# Minibinder design against nicotinamide-nucleotide amidase

The binder covered a patch of helices and adjoining loops on nicotinamide-nucleotide amidase from Pseudomonadota. Leucines and a proline give this surface nonpolar character, exposed backbone offers hydrogen bonds, and arginines, glutamates and glutamines add polar and charged features. The starting design, a 75-residue minibinder, met the patch with its second and third helices.

Target sequence, possibly one domain of the enzyme: MTVELISLAERLGEKMRSEGSHLVTAESCTGGWIAQIITAVPGSSQWYDRGFITYTNDSKHELLGVRNETLREHGAVSEETVLQMAEGALLQSPAKYSVAVSGIAGPDGGTAAKPVGTVFLAWGVMQQTTRIERKLFHGNRDEIRQAAVVAALEGLISLVNMT

Starting binder sequence: MTVKEIIEEAIEAVDEMLEEVEDRPGSEELLRQLRYIRFRLRELRDDVDDDDEDALEELEFIMRRAIELFRRFMQ

Predicted starting complex, target first:
């Protein structure tokens, strides 16, 4: 699995380097795992700029500018929150692309509306509409987190192909 | 002043920053970032209601970034 994750990051890096563009990450439930896989690729400093690990509501607000109203009304695991995370990361970096992830990795924290394994992802491009997906992953905490990392990287590869 | 008018003044401030640096060597990255900041301010202005305190906090967050970038470049 780690070899597969590194391969995804290598593919992403080839596309980012070819375009001459940079990436910023904003992670909650993945805890920095996206950044870890990216930085395992030699030379990634040429296309990876920075990452934010915003594990609490306060850190999402303070570092990425997620509105307190959004956190109160929709929660940290929501389309609205992950959208603002992705756009805040773009604002706080020179990067052209962002990816944000917020979800419920478990084993606790799920609800009927948002069960364990619910993960929102957003992919931002400077001055374009942010793409958002809601996913429901299955498995234990690490399996859910790893699936989120895969989805984040795959979505970036797709996004860079289209811009 | 309304929240929208305050945001409009912030947009004007960013426009002045853009004009100040547009012909300076090495400004390409700053210009791109300031243009994105202006884009985000325009979105905020268009979405905000009067007396929206959360919008003023977001405005401050955005403008702090603009001022930081500009100051670093100009020193």
């Amino acid at each position: 699995m780690t070899v597969e994750l590194i391969s995804l990051a290598e593919r992403l890096g080839e596309k980012m380097r070819s375009e001459g563009s940079h990436l910023v990450t904003a992670e909650s439930c993945t805890g920095g795992w996206i950044a870890q896989i990216i930085t395992a690729v030699p030379g990634s400093s040429q296309w990876y700029d920075r990452g934010f690990i915003t594990y609490t509501n306060d850190s999402k607000h303070e570092l990425l500018g997620v509105r307190n109203e959004t956190l109160r009304e929709h929660g940290a695991v929501s389309e609205e929150t992950v959208l603002q995370m992705a756009e805040g990361a773009l604002l706080q970096s020179p990067a052209k692309y962002s990816v944000a992830v917020s979800g419920i990795a478990g084993p606790d924290g799920g609800t009927a509306a948002k069960p364990v394994g619910t993960v929102f992802l957003a992919w931002g491009v400077m001055q374009q509409t942010t793409r958002i997906e809601r996913k429901l992953f299955h498995g234990n905490r690490d399996e859910i987190r790893q699936a989120a990392v895969v989805a984040a990287l795959e979505g970036l590869i797709s996004l860079v192909n289209m811009t | 002043m309304t929240v929208k008018e305050i945001i409009e003044e912030a947009i004007e401030a960013v426009d002045e920053m853009l004009e100040e640096v547009e012909d300076r060597p090495g400004s390409e990255e700053l210009l791109r970032q300031l243009r994105y900041i202006r884009f985000r301010l325009r979105e905020l202005r268009d979405d905000v209601d009067d007396d929206d305190e959360d919008a003023l906090e977001e405005l401050e967050f955005i403008m702090r970034r603009a001022i930081e970038l500009f100051r670093r470049f100009m020193q």

All structures and outcomes here were predicted computationally, and none has been tested by experiment. Each trial introduced one or more mutations into the baseline, meaning the best binder up to that point.

## 1. Q33P

With Q33P in helix 2, the binder was predicted to bind more weakly than the baseline. Gln33 had hydrogen-bonded to the backbone of target Ser93 and rested against target Pro94, whereas proline made no lasting contact. Binder Arg32 also lost its hydrogen bond to the target's Pro94 backbone, and new contacts from binder Tyr36, Ile37 and Glu58 did not compensate. Proline cannot donate a hydrogen bond and tends to distort helices, which may explain the disturbance next door. The mutation was dropped.

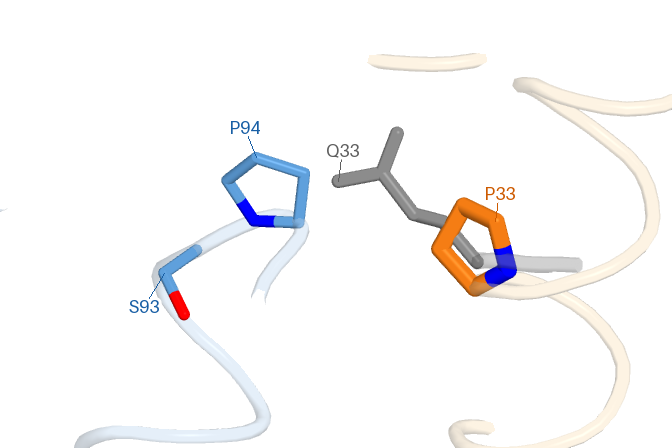
Q33P beside target Ser93 and Pro94, with the old side chain in gray, the new one in orange and target residues in blue. Here and below, any dashes link polar atoms that lie close in one sampled model; a bond that most other predictions lack is treated as absent in the text.

## 2. R65M

The modelled interaction between the target and the R65M variant suffered badly. In helix 3, Arg65 had hydrogen-bonded to the backbone of target Leu91 and leaned on target Gln92, despite the like charge of target Arg50 nearby. The variant could not be placed reliably on the target and was discarded. Methionine removes the charge repulsion but also the polar tip, suggesting that a purely nonpolar side chain suited this site poorly.

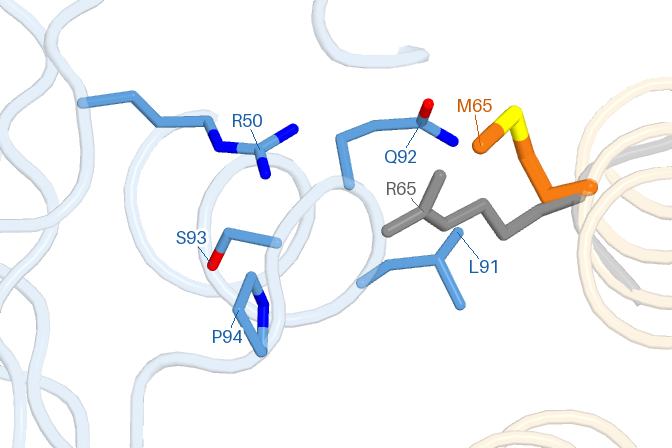
R65M superposed on the baseline's pose, with target Arg50, Leu91, Gln92, Ser93 and Pro94.

## 3. D47E

Predicted binding after D47E was about the same. Asp47, in helix 2, had no persistent contact with the target, and the longer glutamate only grazed target Arg67. Keeping the same charge at the fringe of the interface apparently changed little, and the starting design remained the baseline.

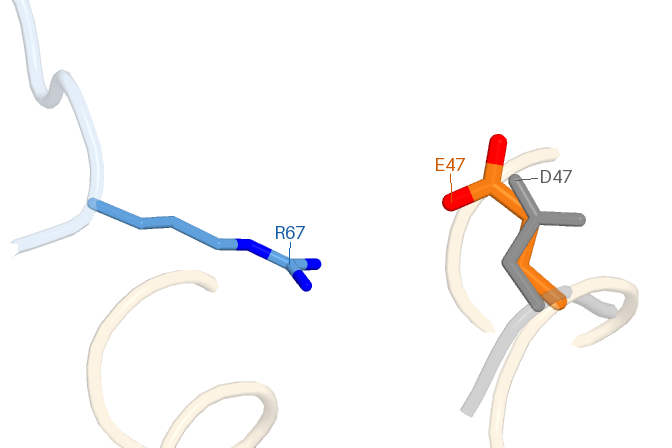
D47E shown with target Arg67.

## 4. R35L, E58K and F61I

Carrying R35L, E58K and F61I, the binder was predicted to bind far more weakly than the baseline. Arg35 in helix 2 had only brushed target Gln127. In helix 3, Glu58 had formed a salt bridge with target Arg67, and Phe61 had nestled against target Leu63, Leu64, Gly65, Leu91 and Gln92.

No dependable binding mode emerged, and the set was rejected. Lysine would put a positive charge beside the target's arginine, and isoleucine lacks phenylalanine's broad ring. Either could have contributed, but the trial did not separate them.

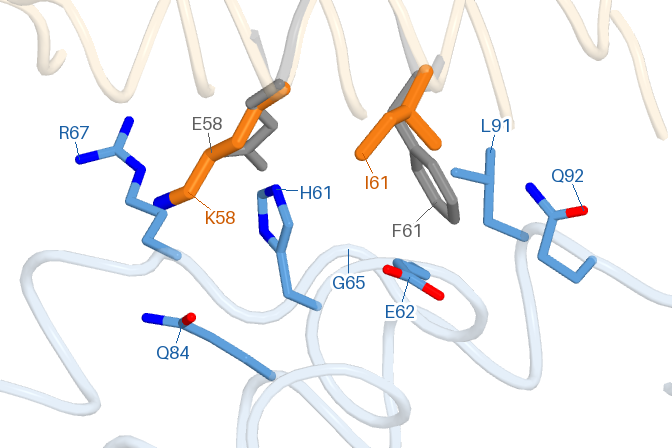
F61I and E58K overlaid on the baseline's pose, with target residues including Gly65, Arg67, Leu91 and Gln92.

## 5. D15E, F39Y and A55G

The computed interaction between the target and the variant with D15E, F39Y and A55G benefited. Binder position 15, in helix 1, had no regular target contact before or after. In helix 2, Tyr39 lay against target Gln127 as phenylalanine had, and in helix 3, Gly55 skimmed target Arg67 as alanine had.

A hydroxyl-bearing ring may suit a polar glutamine neighbour, but these contacts did not explain the gain, and no one mutation could be credited. All three were carried into the new baseline.

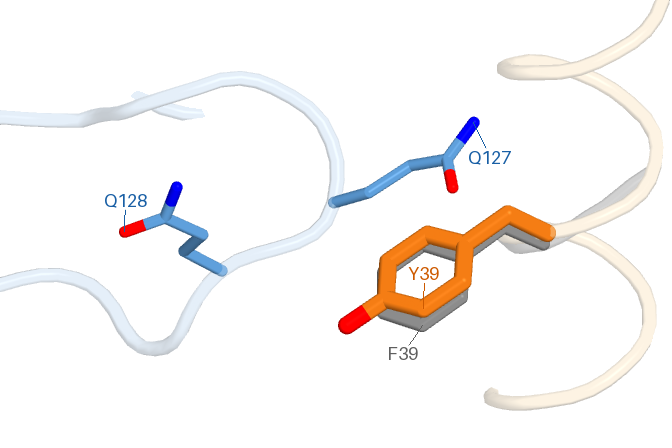
F39Y shown with target Gln127 and Gln128.

## 6. R32Q, Y39T and R65Y

Binding after R32Q, Y39T and R65Y was predicted to be about the same. At binder position 32, glutamine gave up arginine's hydrogen bond to the target's Pro94 backbone and scarcely reached target Met126. Thr39 kept only a faint contact with target Gln127. Tyr65 lost the hydrogen bond to target Leu91 but lay along target Gln92, Ser93 and Pro94.

Nearby, binder Gln33 traded packing on target Pro94 for a bond to the target's Ser93 backbone, and binder Arg40 shifted to a salt bridge with target Glu87. Gains and losses may have cancelled. The mutations were not kept, but they showed that arginine at position 65 was replaceable in this combination.

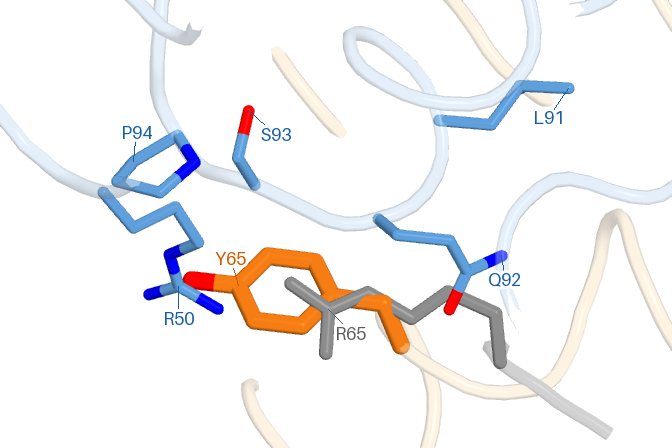
R65Y shown with target Arg50, Leu91, Gln92, Ser93 and Pro94.

## 7. D54Q, F61R and R65Q

With D54Q, F61R and R65Q, all in helix 3, the binder was expected to bind much more weakly than the baseline. Its position on the target was left uncertain. Neutralizing Asp54 removed a like charge near target Glu69, but Arg61 brought a charge to the target's leucine patch, and Gln65 had less reach than the arginine that had bonded to target Leu91. The latter two mutations were plausible causes, though neither was isolated. The baseline stayed.

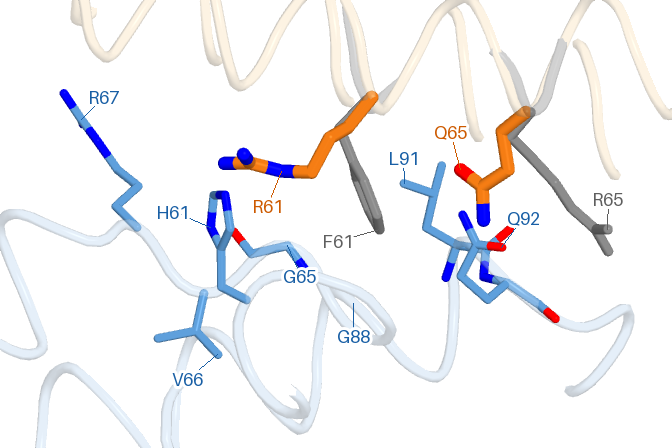
F61R and R65Q superposed on the baseline's pose, with target residues including Gly65, Gly88, Leu91 and Gln92.

## 8. R32I, F61L and R65S

The predicted interaction between the target and the variant with R32I, F61L and R65S suffered severely. No convincing complex was obtained. Isoleucine's side chain could not reproduce binder Arg32's hydrogen bond to target Pro94, leucine offered less surface than Phe61, and serine was probably too short to cover target Gln92 as arginine or tyrosine had. The loss could not be divided among the three, and none was retained.

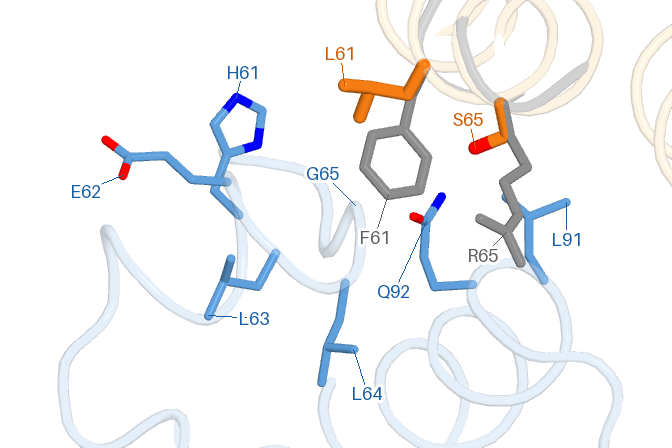
F61L and R65S overlaid on the baseline's pose, with target residues including Leu63, Leu64, Leu91 and Gln92.

## 9. Y39K

Modelled binding after Y39K was weaker. Lys39 still rested on target Gln127, but binder Tyr36, a helical turn away, lost its own contact with that residue. New hydrogen bonds from binder Gln33 and Tyr36 to the target backbone did not make up the difference. A flexible, charged chain may support this corner less well than a ring, although threonine had been tolerated alongside other mutations in trial 6. Tyr39 stayed.

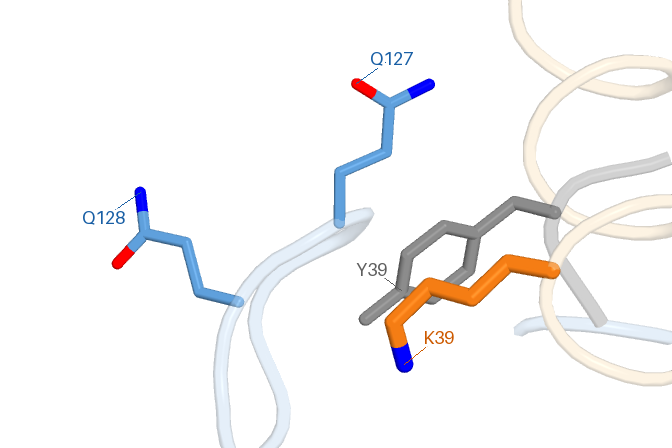
Y39K shown with target Gln127 and Gln128.

## 10. I62L

The I62L binder was predicted to bind far more weakly than the baseline. Both isoleucine and leucine at this helix 3 position sat against target Leu91, and the only contact lost was binder Arg40's packing against target Glu87. The isomers branch at different carbons, so a close shape requirement is possible, but the contacts did not account for so large a drop. Ile62 was retained.

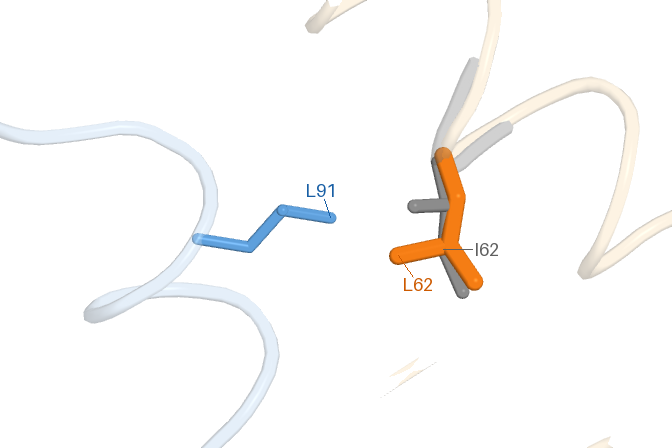
I62L shown with target Leu91.

## 11. R40L, D52L and F61W

The modelled interaction between the target and the variant with R40L, D52L and F61W suffered greatly. In the baseline, Arg40 in helix 2 had lain against target Glu87 and bonded to its backbone, while Asp52, in a binder loop, had formed a salt bridge with target Arg67. Leucines could supply neither polar interaction, and tryptophan may have been too bulky for the site of binder Phe61. With no trustworthy placement of the variant, these explanations remained tentative. The set was dropped.

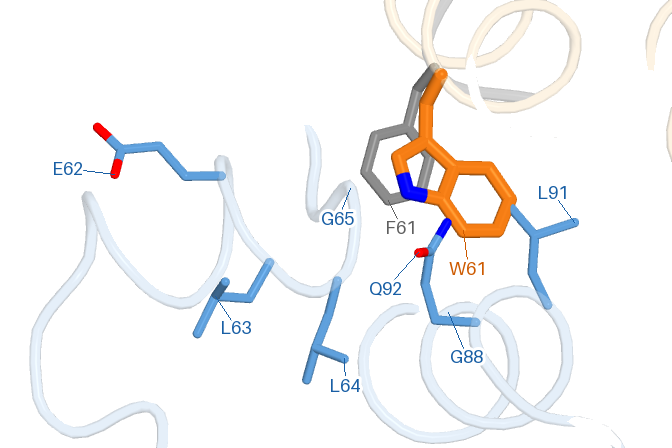
F61W superposed on the baseline's pose, with target residues including Leu63, Leu64, Gly88 and Leu91.

## 12. R35F, R40E and F61Y

Computed binding after R35F, R40E and F61Y was much weaker, and the variant had no well-defined position on the target. Binder Arg35 had made little contact, whereas R40E reversed a charge beside the acidic target Glu87, and F61Y added a hydroxyl at the target's leucine patch. Repulsion and the cost of burying a polar group were both possible causes. None of the mutations went forward.

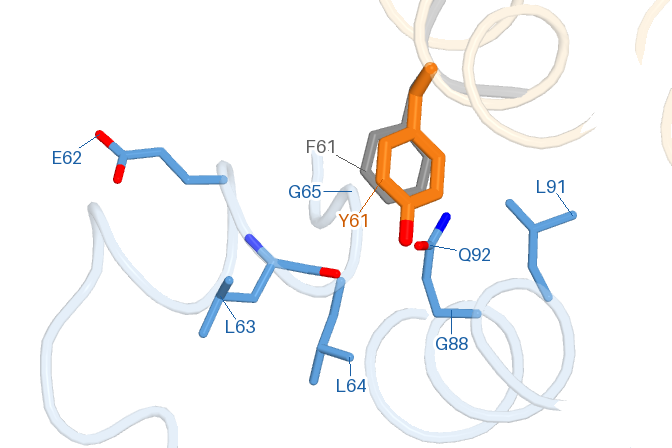
F61Y overlaid on the baseline's pose, with target residues including Leu63, Leu64, Gly65 and Leu91.

## 13. D47E

Evaluated on the current baseline, D47E gave a binder predicted to bind about as strongly. Neither acid at position 47 held a contact with the target, although binder Asp54 now touched target Glu69. As in trial 3, an extra methylene at this peripheral site seemed unimportant, and it was not adopted.

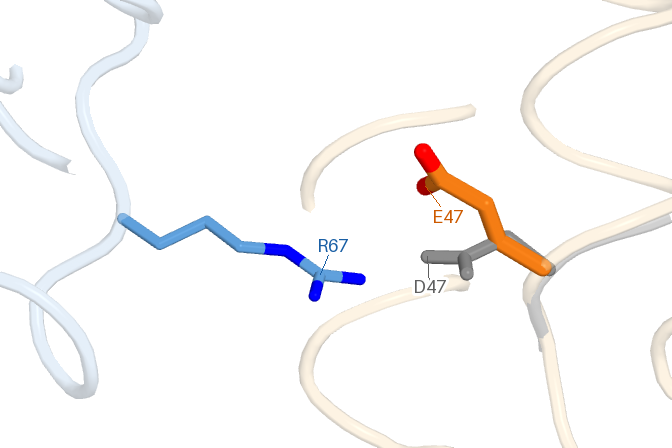
D47E shown with target Arg67.

## 14. F61L

The predicted interaction between the target and the F61L variant suffered heavily. Leu61 kept contact with target Gln92 but no longer reached target Leu63, Leu64, Gly65 or Leu91. Binder Arg65 also lost its hold on target Leu91, and binder Glu29 came away from target Pro94. New contacts, including a hydrogen bond from binder Asp54 to the target's Asn68 backbone, did not compensate.

This trial isolated position 61 and suggested that hydrophobicity alone was insufficient: the flat phenyl ring probably both covered the patch and positioned its neighbours. Phe61 stayed.

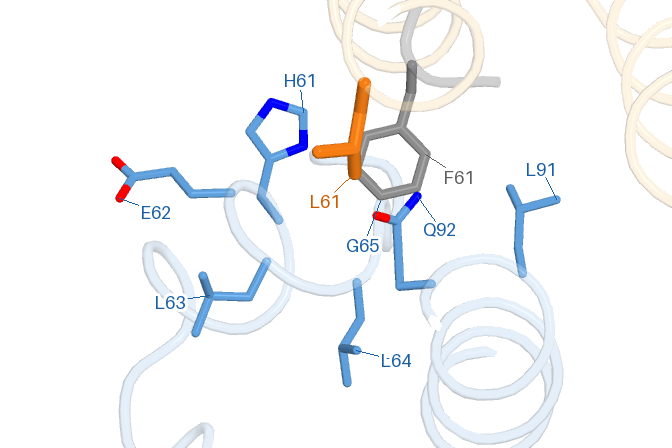
F61L shown with target residues including Leu63, Leu64, Gly65, Leu91 and Gln92.

## 15. D54E

Binding after D54E was computed to be about the same. The longer side chain in helix 3 reached target Arg67 and Glu69, but its negative charge remained close to that of the target glutamate. The added packing may have been offset by repulsion, and the baseline kept Asp54.

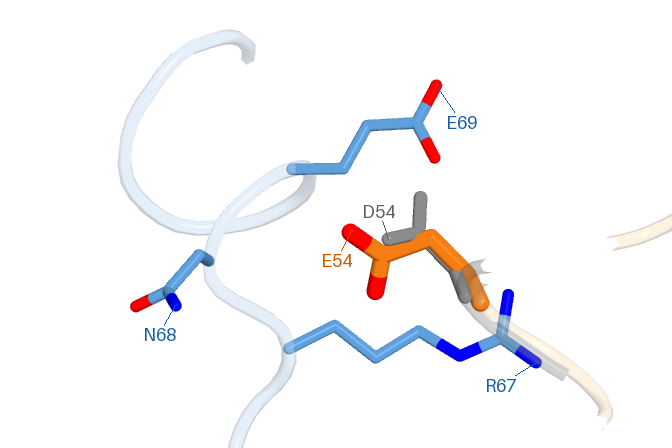
D54E shown with target Arg67, Asn68 and Glu69.

## 16. E58H

With E58H in helix 3, the binder was predicted to bind more strongly than the baseline. Glu58 had formed a salt bridge with target Arg67 in the starting design, but in this baseline it hardly met that residue. His58 hydrogen-bonded to the backbone of target Gly65 and settled against target Gly65 and Arg67.

Imidazole combines a flat face with hydrogen-bonding nitrogens, which likely suited this exposed target loop, even though binder Asp52 now lay near the like-charged target Glu69. E58H joined the baseline.

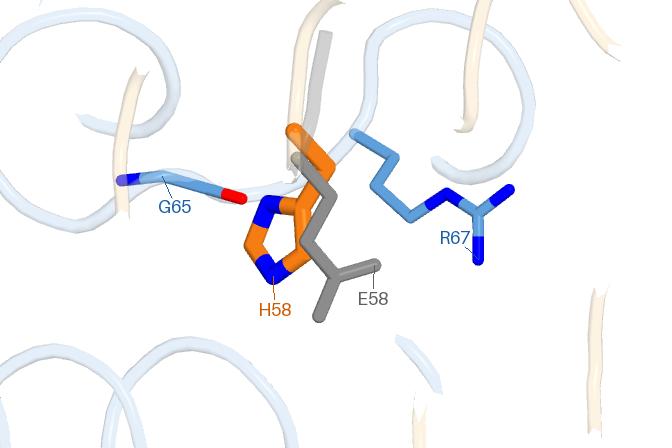
E58H shown with target Gly65 and Arg67.

## 17. E29S, L44A and I62P

The modelled interaction between the target and the variant with E29S, L44A and I62P suffered sharply. In helix 2, Ser29 kept only a trace of glutamate's contact with target Pro94, and Ala44 lost leucine's marginal contact with target Arg67. Pro62 hardly reached target Leu91, where isoleucine had packed, and binder Arg40 exchanged its backbone hydrogen bond to target Glu87 for a salt bridge. Proline may have bent helix 3 next to binder Phe61, though its effect was not isolated. The set was rejected.

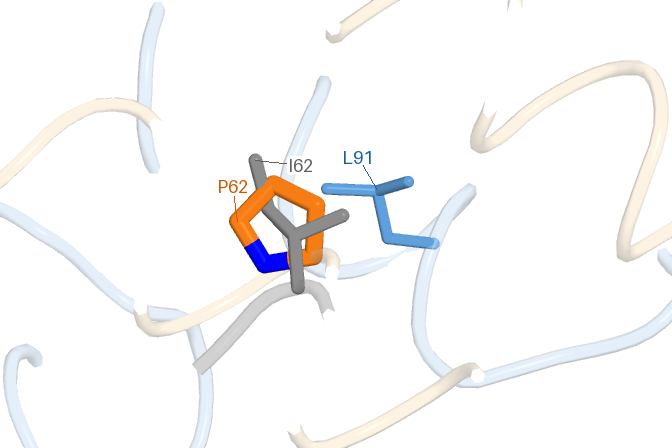
I62P shown with target Leu91.

## The final design

The best design was the baseline from trial 16, carrying D15E, F39Y, A55G and E58H. It was predicted to bind far better than the starting design, and its interface was modelled with confidence.

Final binder sequence: MTVKEIIEEAIEAVEEMLEEVEDRPGSEELLRQLRYIRYRLRELRDDVDDDDEDGLEHLEFIMRRAIELFRRFMQ

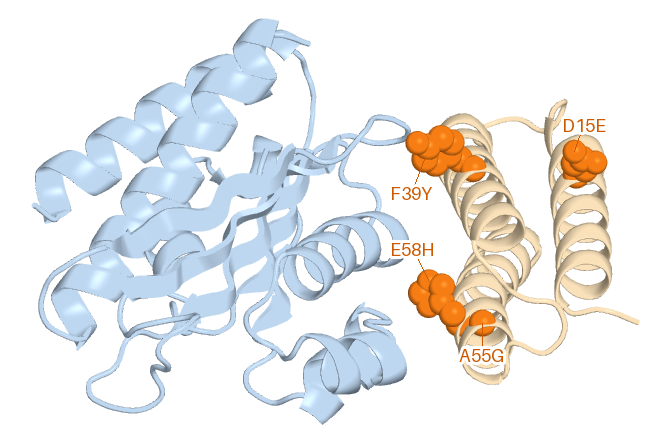
The whole final complex, with the target in pale blue, the binder in pale orange and side chains that differ from the start as orange spheres.

## What this target wants from a binder

On helix 3, the predictions favored closely fitted nonpolar side chains: Phe61 across the target's Leu63, Leu64 and Leu91 patch, and Ile62 against target Leu91. Beside them, histidine was preferred to glutamate at position 58, where it engaged the target's Gly65 backbone. Position 65 appeared to need a large side chain with a polar end, either arginine or, in one combination, tyrosine.

On helix 2, Tyr36 covered target Leu90, Leu91, Met126 and Gln127, though it was never mutated. Tyrosine was favored over lysine at position 39. Binder Arg32 and Arg40 bonded to the target backbone, but neither was tested alone. Peripheral binder positions 47 and 54 accepted either acid.

The predictions argued against proline in the interface helices, methionine at position 65 and every tested variant lacking Phe61. Even a conservative change to leucine at binder position 61 or 62 carried a large predicted cost.